# Design review of a minibinder against YosQ

The target was the SPbeta prophage-derived putative HNH homing endonuclease YosQ from Bacillus subtilis.

Target sequence: MIRKEVEEAPWWITETGVIISKKLKKPRKTFITPHGYEMIGYTHPKKGTQNYLVHRLVAKYFIYDIPKGMFVNHIDGNKLNNHVRNLEIVTPKENTLHAMKIGLMSGQPGESNSMSKLTNMEATNLIYDLIAGMNNVEAGEKYSLHPRYVSLIRHKRRWKTLWDRIERSTTIA

Starting minibinder sequence: SRVSPEEAVASAVEQGLPEELLKIAQAIARTRLVRAAGLAESPEERAEVDRKIERLDELFERAGRTGNGDELQRFVRENFQ

A model of the two together, with the target as the first chain:
């Protein structure tokens, strides 16, 4: 396992996000921020206590010095998985689009803080339109959705329980 | 919908290779290669990816120094399909 010295403190850092005290030669304890990120602190003799996001340290030392204004994103959405393979340096626009894509690919319905804008009634109407032959582009225009999200609904990767209920109620024996 | 290394470099070339855009493009391109190195299945594959990273860094430095991004643009076109 490759380790690198860091500038921020007398530490080594590994590709997995483990931070090792050079003085104690032991892994340092980290804590979790209110937003779910792993963080580590160091008290400097003159600067006082400074806190550092572990995922940004991993990206800085194992990918590239992070350009001003760019973000480090967790590819699998797990903010505690700080292995360099799970990290990417992205622009703010890319970070927003990635969050939308992960939500779509994970099969998770909209949450109160999610990007979902579709109500149960709108989803019901959309499903009826799809059954009636509306294509993804037409449905996307009508419901203000990206055609790829409509595709996820069409293939029951979103709203599956509602789909199954509607199909059962519309099936003629 | 991620910006590809080819798109980022093309944008930097179009705008005259400003340092800020080169740094952004290099971060994007290095992200791809570092992930590929971490996924390498053999020492030979890892070494090949590591050589690509070295070449990439050299081409970015040269583009910034000379103001000519042709080699860099060709490299990303050939290596980030």
């Amino acid at each position: 396992m490759i380790r690198k010295e860091v500038e921020e403190a007398p530490w080594w850092i590994t590709e997995t996000g483990v931070i090792i005290s050079k003085k104690l030669k032991k892994p340092r304890k980290t804590f979790i921020t209110p937003h779910g990120y792993e963080m580590i602190g160091y008290t400097h003799p003159k600067k006082g206590t400074q806190n550092y996001l572990v995922h940004r340290l991993v990206a800085k030392y194992f990918i590239y010095d992070i350009p001003k204004g760019m973000f480090v994103n967790h590819i699998d959405g797990n903010k505690l998985n700080n292995h360099v393979r799970n990290l990417e340096i992205v622009t703010p626009k890319e970070n927003t689009l990635h969050a939308m894509k992960i939500g779509l690919m994970s099969g998770q319905p909209g949450e109160s803080n999610s990007m979902s804008k579709l109500t149960n009634m709108e989803a019901t109407n959309l499903i009826y339109d799809l059954i009636a032959g509306m294509n993804n582009v037409e449905a996307g225009e009508k419901y203000s959705l990206h055609p790829r999200y409509v595709s996820l609904i069409r293939h029951k990767r979103r709203w599956k329980t509602l789909w199954d209920r509607i199909e059962r109620s519309t099936t003629i024996a | 919908s991620r910006v590809s290394p080819e798109e980022a470099v093309a944008s930097a070339v179009e705008q005259g290779l400003p340092e800020e855009l080169l740094k952004i493009a290099q971060a994007i391109a290095r992200t791809r290669l570092v992930r590929a190195a971490g996924l390498a299945e053999s020492p030979e594959e890892r070494a090949e990816v590591d050589r690509k990273i070295e070449r990439l860094d050299e081409l970015f430095e040269r583009a910034g120094r000379t103001g000519n991004g042709d080699e860099l643009q060709r490299f990303v076109r050939e290596n980030f399909q």

All structures and binding outcomes described here were computed, and none was measured.

1. Q26R, in the binder's second helix, was predicted to be neutral against the starting design, which served as the first reference. The glutamine had rested against Y64 in a target loop and formed a hydrogen bond to it. Arginine kept the packing without the bond, and binder A27 lost touch with Y64 as the pose shifted. This suggested that the bond was dispensable when a long side chain could still lie against the ring. The replacement was not kept.

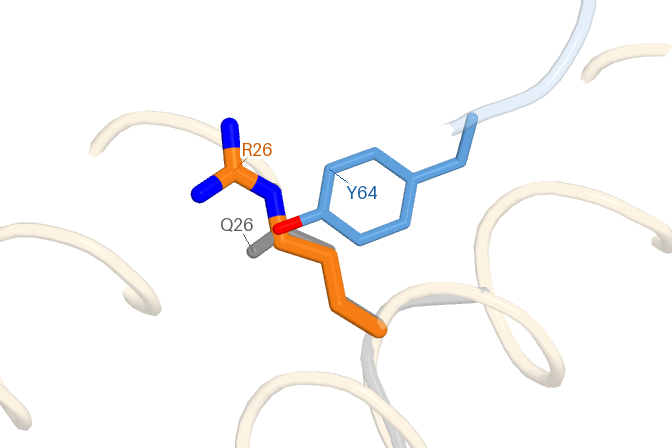
Q26R beside target Y64, with the old binder laid onto the new pose, the old side chain in gray, the new one in orange and the target residue in blue. In every panel, a dashed line is a polar contact in that particular model; the text follows the consensus of the predictions, so the two can differ.

2. T31S, further along the second helix, improved predicted binding. Threonine and serine both packed against target E88 and formed a hydrogen bond to the backbone of target I89, on a strand. The contacts therefore did not explain the gain. Serine retains the hydroxyl but lacks the methyl branch, which may have let the helix settle more comfortably as the pose moved. This candidate became the reference.

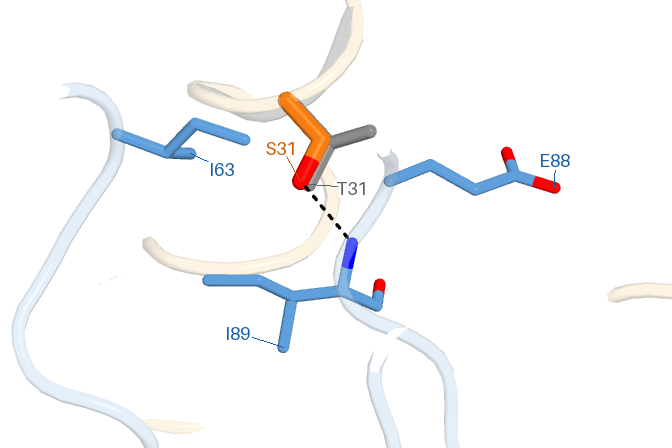
T31S with target I63, E88 and I89, the old binder superimposed on the new pose.

3. With V34A, also in the second helix, predicted binding was unchanged. Alanine still touched I63, on a target helix, as valine had. The binder shifted, and its E14 gained a backbone hydrogen bond with target L118 while its Q15 gained hydrogen bonds with target M115 and Y149. These may have offset the smaller nonpolar surface at position 34. The reference retained valine.

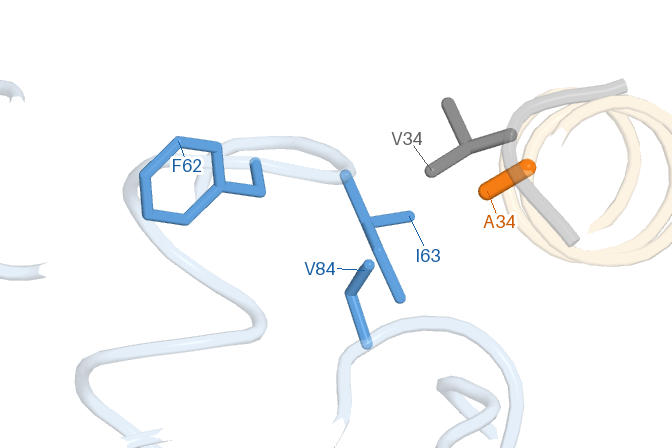
V34A with target F62, I63 and V84.

4. R2Y, in the binder's N-terminal loop, produced a large predicted gain. Arginine had formed a salt bridge with target E88 and leaned on target V90. Tyrosine gave up the charge pair and lay against target N73, V90 and P92. In the shifted pose, binder V3 also packed against target T91 and made a backbone-to-backbone hydrogen bond with it. A flat, rigid ring probably suited this surface better than a flexible charged chain, and may have helped align the neighboring backbone. Y2 joined S31 in the reference.

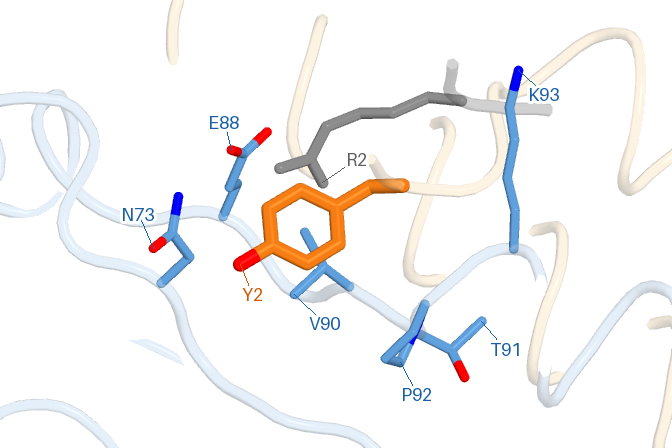
R2Y among target N73, E88, V90, T91, P92 and K93.

5. Q26R was tried on the updated reference and left predicted affinity about the same. As before, arginine stayed against target Y64 without glutamine's hydrogen bond, and binder A27 lost its contact with that ring. The pose changed enough to bring binder S1, Y2 and V3 against target K93, T91 and L97, respectively, while binder Q15 left target G103. The hydrogen bond again appeared unnecessary, but arginine offered no advantage and Q26 stayed.

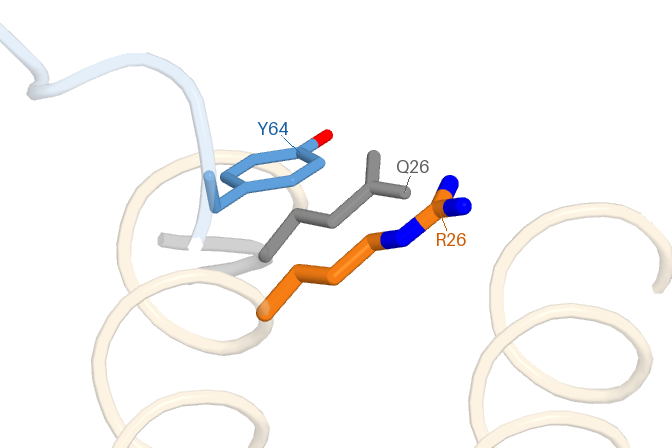
Q26R next to target Y64.

6. S11L, in the first helix, was predicted to be neutral. Serine had only grazed M100 on a target helix, whereas leucine packed against it, a reasonable pairing of nonpolar side chains. Binder Q15 traded target G103 for L104, M115 and Y149, and binder Y2 lost its packing on target N73. The gains and losses may have cancelled, and the replacement was not carried forward.

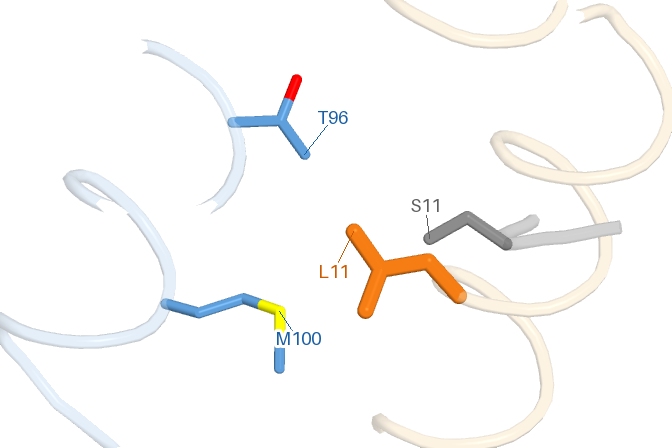
S11L with target T96 and M100.

7. Predicted affinity increased with G38H, toward the end of the second helix. Glycine had offered only a backbone hydrogen bond to target R85. Histidine formed a hydrogen bond to target E15 and packed against E15, V84 and R85. Its polar ring seemed well suited to a patch that combined an acidic group with nonpolar surface. The pose also shifted, and binder Y2 gained a hydrogen bond to target N73, which may have contributed. The new reference carried Y2, S31 and H38.

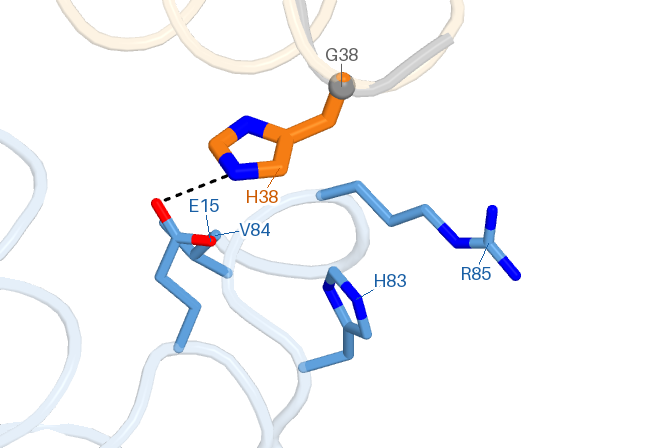
G38H with target E15, H83, V84 and R85, the old binder overlaid on the new pose.

8. Q26V, in the second helix, reduced predicted binding. Valine still touched target Y64 but made no hydrogen bond to it. That alone was an unlikely cause, since arginine had lost the same bond without penalty. Valine is short, branches close to the backbone and is less favorable in helices, so it may have altered how the helix sat. In the resulting pose, binder Y2 lost its contacts with target N73 and P92. The reference kept glutamine.

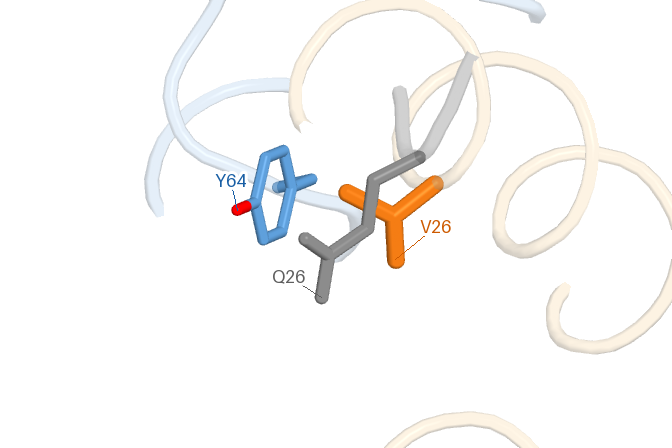
Q26V beside target Y64.

9. V34A, now made in a binder containing Y2 and H38, caused a large predicted loss. Alanine again preserved the contact with target I63, but binder Y2 no longer packed on target P92, nor binder R35 on target R85. New contacts from binder S11, E14 and Q15 did not make up the difference. Because the same replacement had been neutral in candidate 3, the value of valine's bulk apparently depended on the rest of the interface. The local contact did not reveal why. V34 was retained.

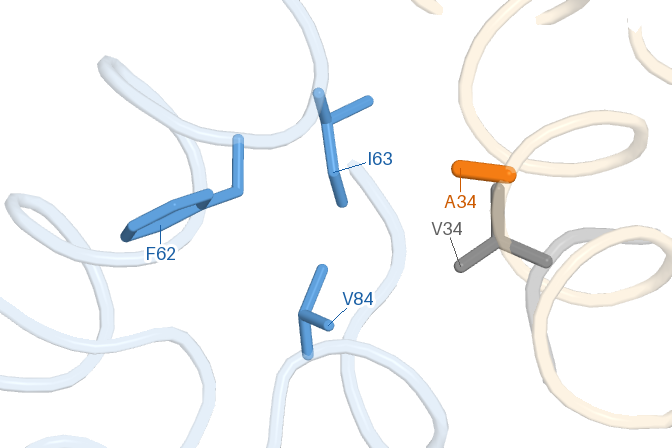
V34A near target F62, I63 and V84.

10. G64W, in the binder's third helix, was predicted to be strongly deleterious. Neither glycine nor tryptophan made a consistent contact with the target, so the effect was probably indirect. The large ring may have disturbed the packing of the binder's own helices. The pose moved, binder S1 lost its backbone hydrogen bond with target K93, and binder Y2 left target N73 while picking up target E88 and E94. The candidate was set aside.

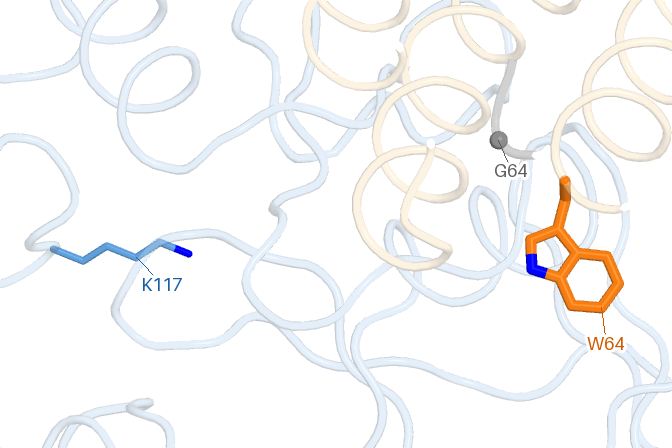
Binder G64W with target K117.

11. K23Y, in the second helix, sharply decreased predicted affinity. Lysine had made only glancing contact with target Y64 and P67, while tyrosine packed against target Y64, D65 and P67. The binder shifted, and its E14 gained a salt bridge with target K117. These added contacts did not account for the loss, although fitting a rigid ring against this loop might have forced a less favorable overall pose. The reference kept K23.

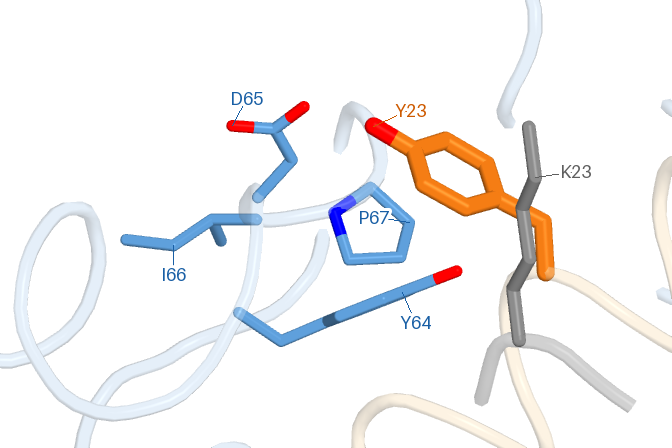
K23Y alongside target Y64, D65, I66 and P67.

12. A large predicted loss followed A27I, one turn further along the same helix. Alanine had nestled among target Y64, P67 and I89. Isoleucine kept Y64 and P67 but touched target M70 in place of I89. The space probably could not take a branched side chain without displacing the helix. Consistent with that, the pose changed, binder Y2 lost its hydrogen bond to target N73 and its packing on P92, and binder L21 left target M100. Alanine stayed.

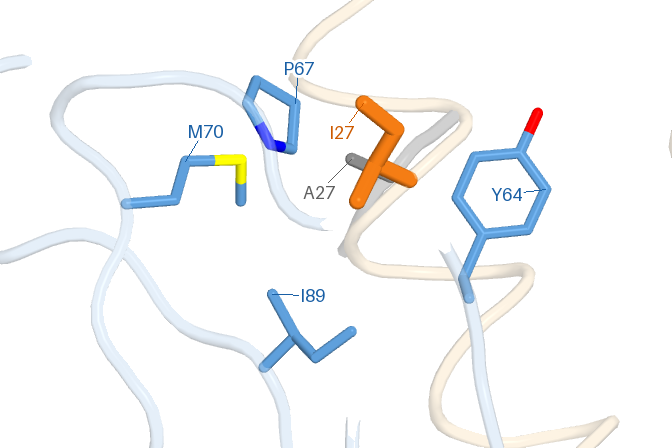
A27I among target Y64, P67, M70 and I89, with the old binder laid onto the new pose.

13. Y2R, which restored the starting residue in the N-terminal loop, was predicted to be deleterious. Tyrosine had covered target N73, V90 and P92 and formed a hydrogen bond to N73. Arginine held only V90 and did not recover its earlier salt bridge with target E88. Binder V3 also lost its backbone pairing with target T91. Together with candidate 4, this supported the idea that the ring both supplied packing and positioned the loop. Y2 remained in the reference.

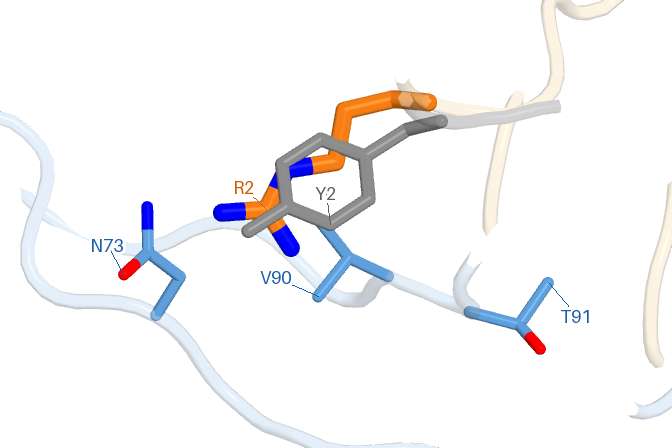
Y2R with target N73, V90 and T91, the old binder superimposed on the new pose.

14. Predicted binding was reduced by V3T, at the next loop position. Valine had packed against target T91 and K93 while its backbone paired with T91. Threonine instead formed hydrogen bonds to target E94 through both backbone and side chain. The two residues are similar in shape, so the new hydroxyl may have drawn the loop toward a different partner. Binder S1 lost its backbone bond with target K93, and binder Y2 came away from target N73. Valine was kept.

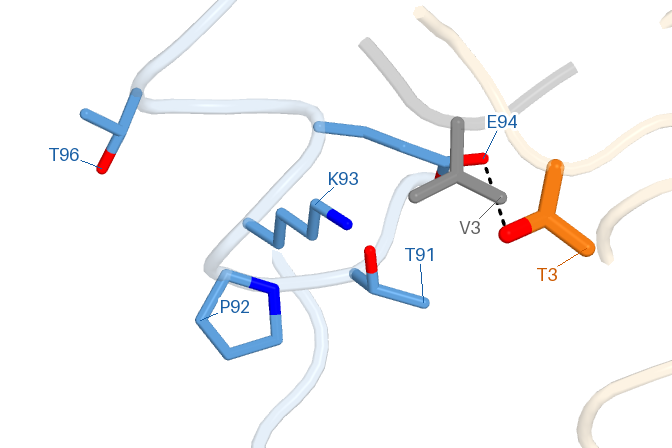
V3T with target T91, P92, K93, E94 and T96.

15. I28Q, in the second helix, greatly reduced predicted binding. Isoleucine had packed against target M70, and glutamine kept that contact while adding a hydrogen bond to target E94. In the altered pose, binder Y2 and V3 also engaged E94, while binder S1 lost its bond with target K93 and Y2 left target N73. A polar amide was probably a poorer partner for methionine, and the rearranged loop may have added to the cost. The replacement was not adopted.

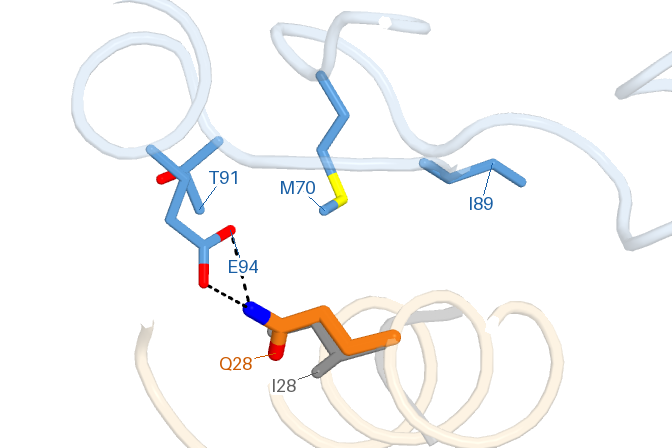
I28Q with target M70, I89, T91 and E94, the old binder overlaid on the new pose.

16. H38R, toward the end of the second helix, left predicted binding unchanged. Arginine exchanged histidine's hydrogen bond to target E15 for a salt bridge and still packed on target E15 and V84. Packing on target R85 was lost, both here and from binder R35. Either side chain seemed able to serve this patch, with the charge pair perhaps balancing the lost packing. The reference retained histidine.

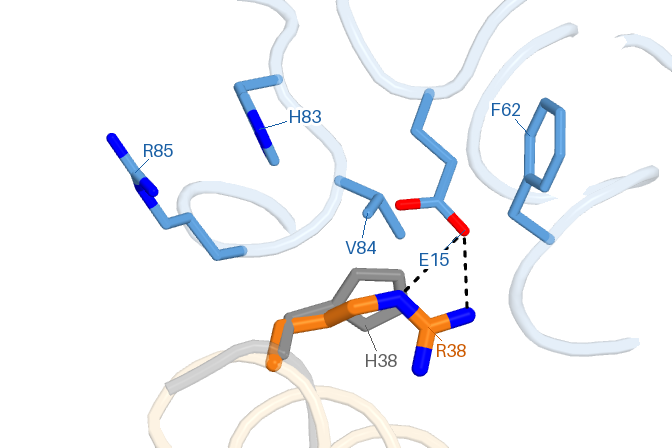
H38R among target E15, F62, H83, V84 and R85.

17. G64A, in the third helix, was predicted to be neutral. Like glycine, alanine had no lasting contact with the target. The pose shifted, bringing binder V3 to target M105 and binder S11 to target G103 and L104, while binder L21 and R35 lost packing on target M100 and R85, respectively. Set beside the tryptophan result, this suggested room for a methyl group but not for a large ring. Glycine stayed.

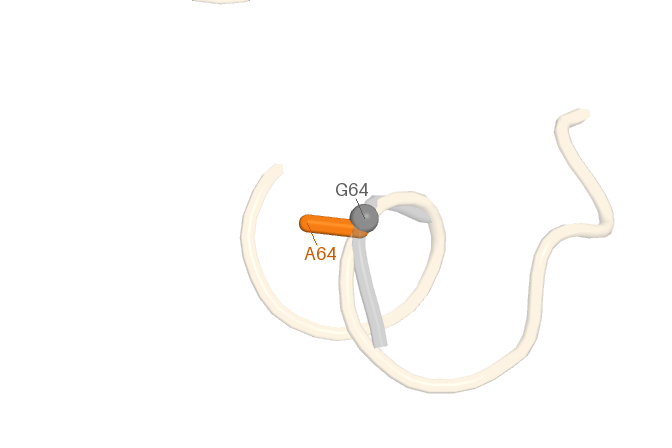
Binder G64A, with the old binder laid onto the new pose and no target residue near enough to be drawn.

The best design overall was candidate 7, which combined R2Y, T31S and G38H. Its predicted binding was greatly improved over the starting design, and its interface was modelled with confidence.

Final sequence: SYVSPEEAVASAVEQGLPEELLKIAQAIARSRLVRAAHLAESPEERAEVDRKIERLDELFERAGRTGNGDELQRFVRENFQ

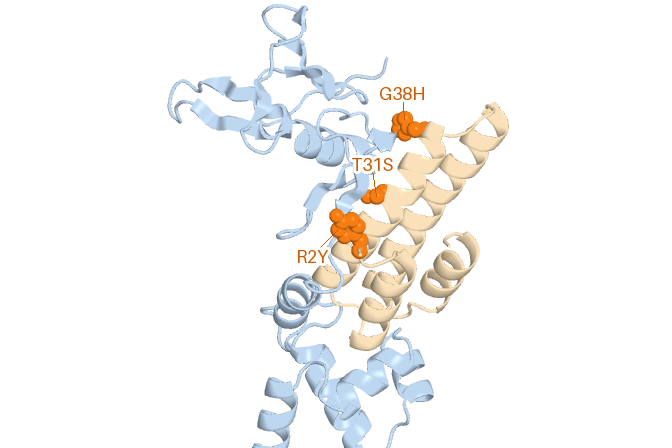
The final complex, with the target in pale blue, the binder in pale orange and the side chains that differ from the start as orange spheres.

The predictions favored a binder that held YosQ with its N-terminal loop and one face of its second helix. In the loop, they preferred tyrosine at position 2, against target N73, V90 and P92, and nonpolar valine at position 3. Backbone hydrogen bonds joined this loop to target T91 and K93.

Along the helix, they favored small alanine at 27 among target Y64, P67 and I89, hydrophobic isoleucine at 28 against target M70, and serine at 31 bonded to the backbone of target I89. Valine at 34, on target I63, mattered once Y2 and H38 were present. Position 26 accepted a long side chain, glutamine or arginine, against target Y64. Position 38 was best served by histidine or arginine, which could reach target E15 while packing on V84. Binder E7, L21, I24, R30 and R35 also contacted the target but were never varied.

The predictions argued against added bulk at binder positions 23 and 27, valine at 26, a large ring at 64, and the polar replacements tried at 3 and 28. Many of the predicted losses came with disturbed contacts in the N-terminal loop, even when the replacement lay far from it, so a new contact was not in itself a sign of better predicted binding.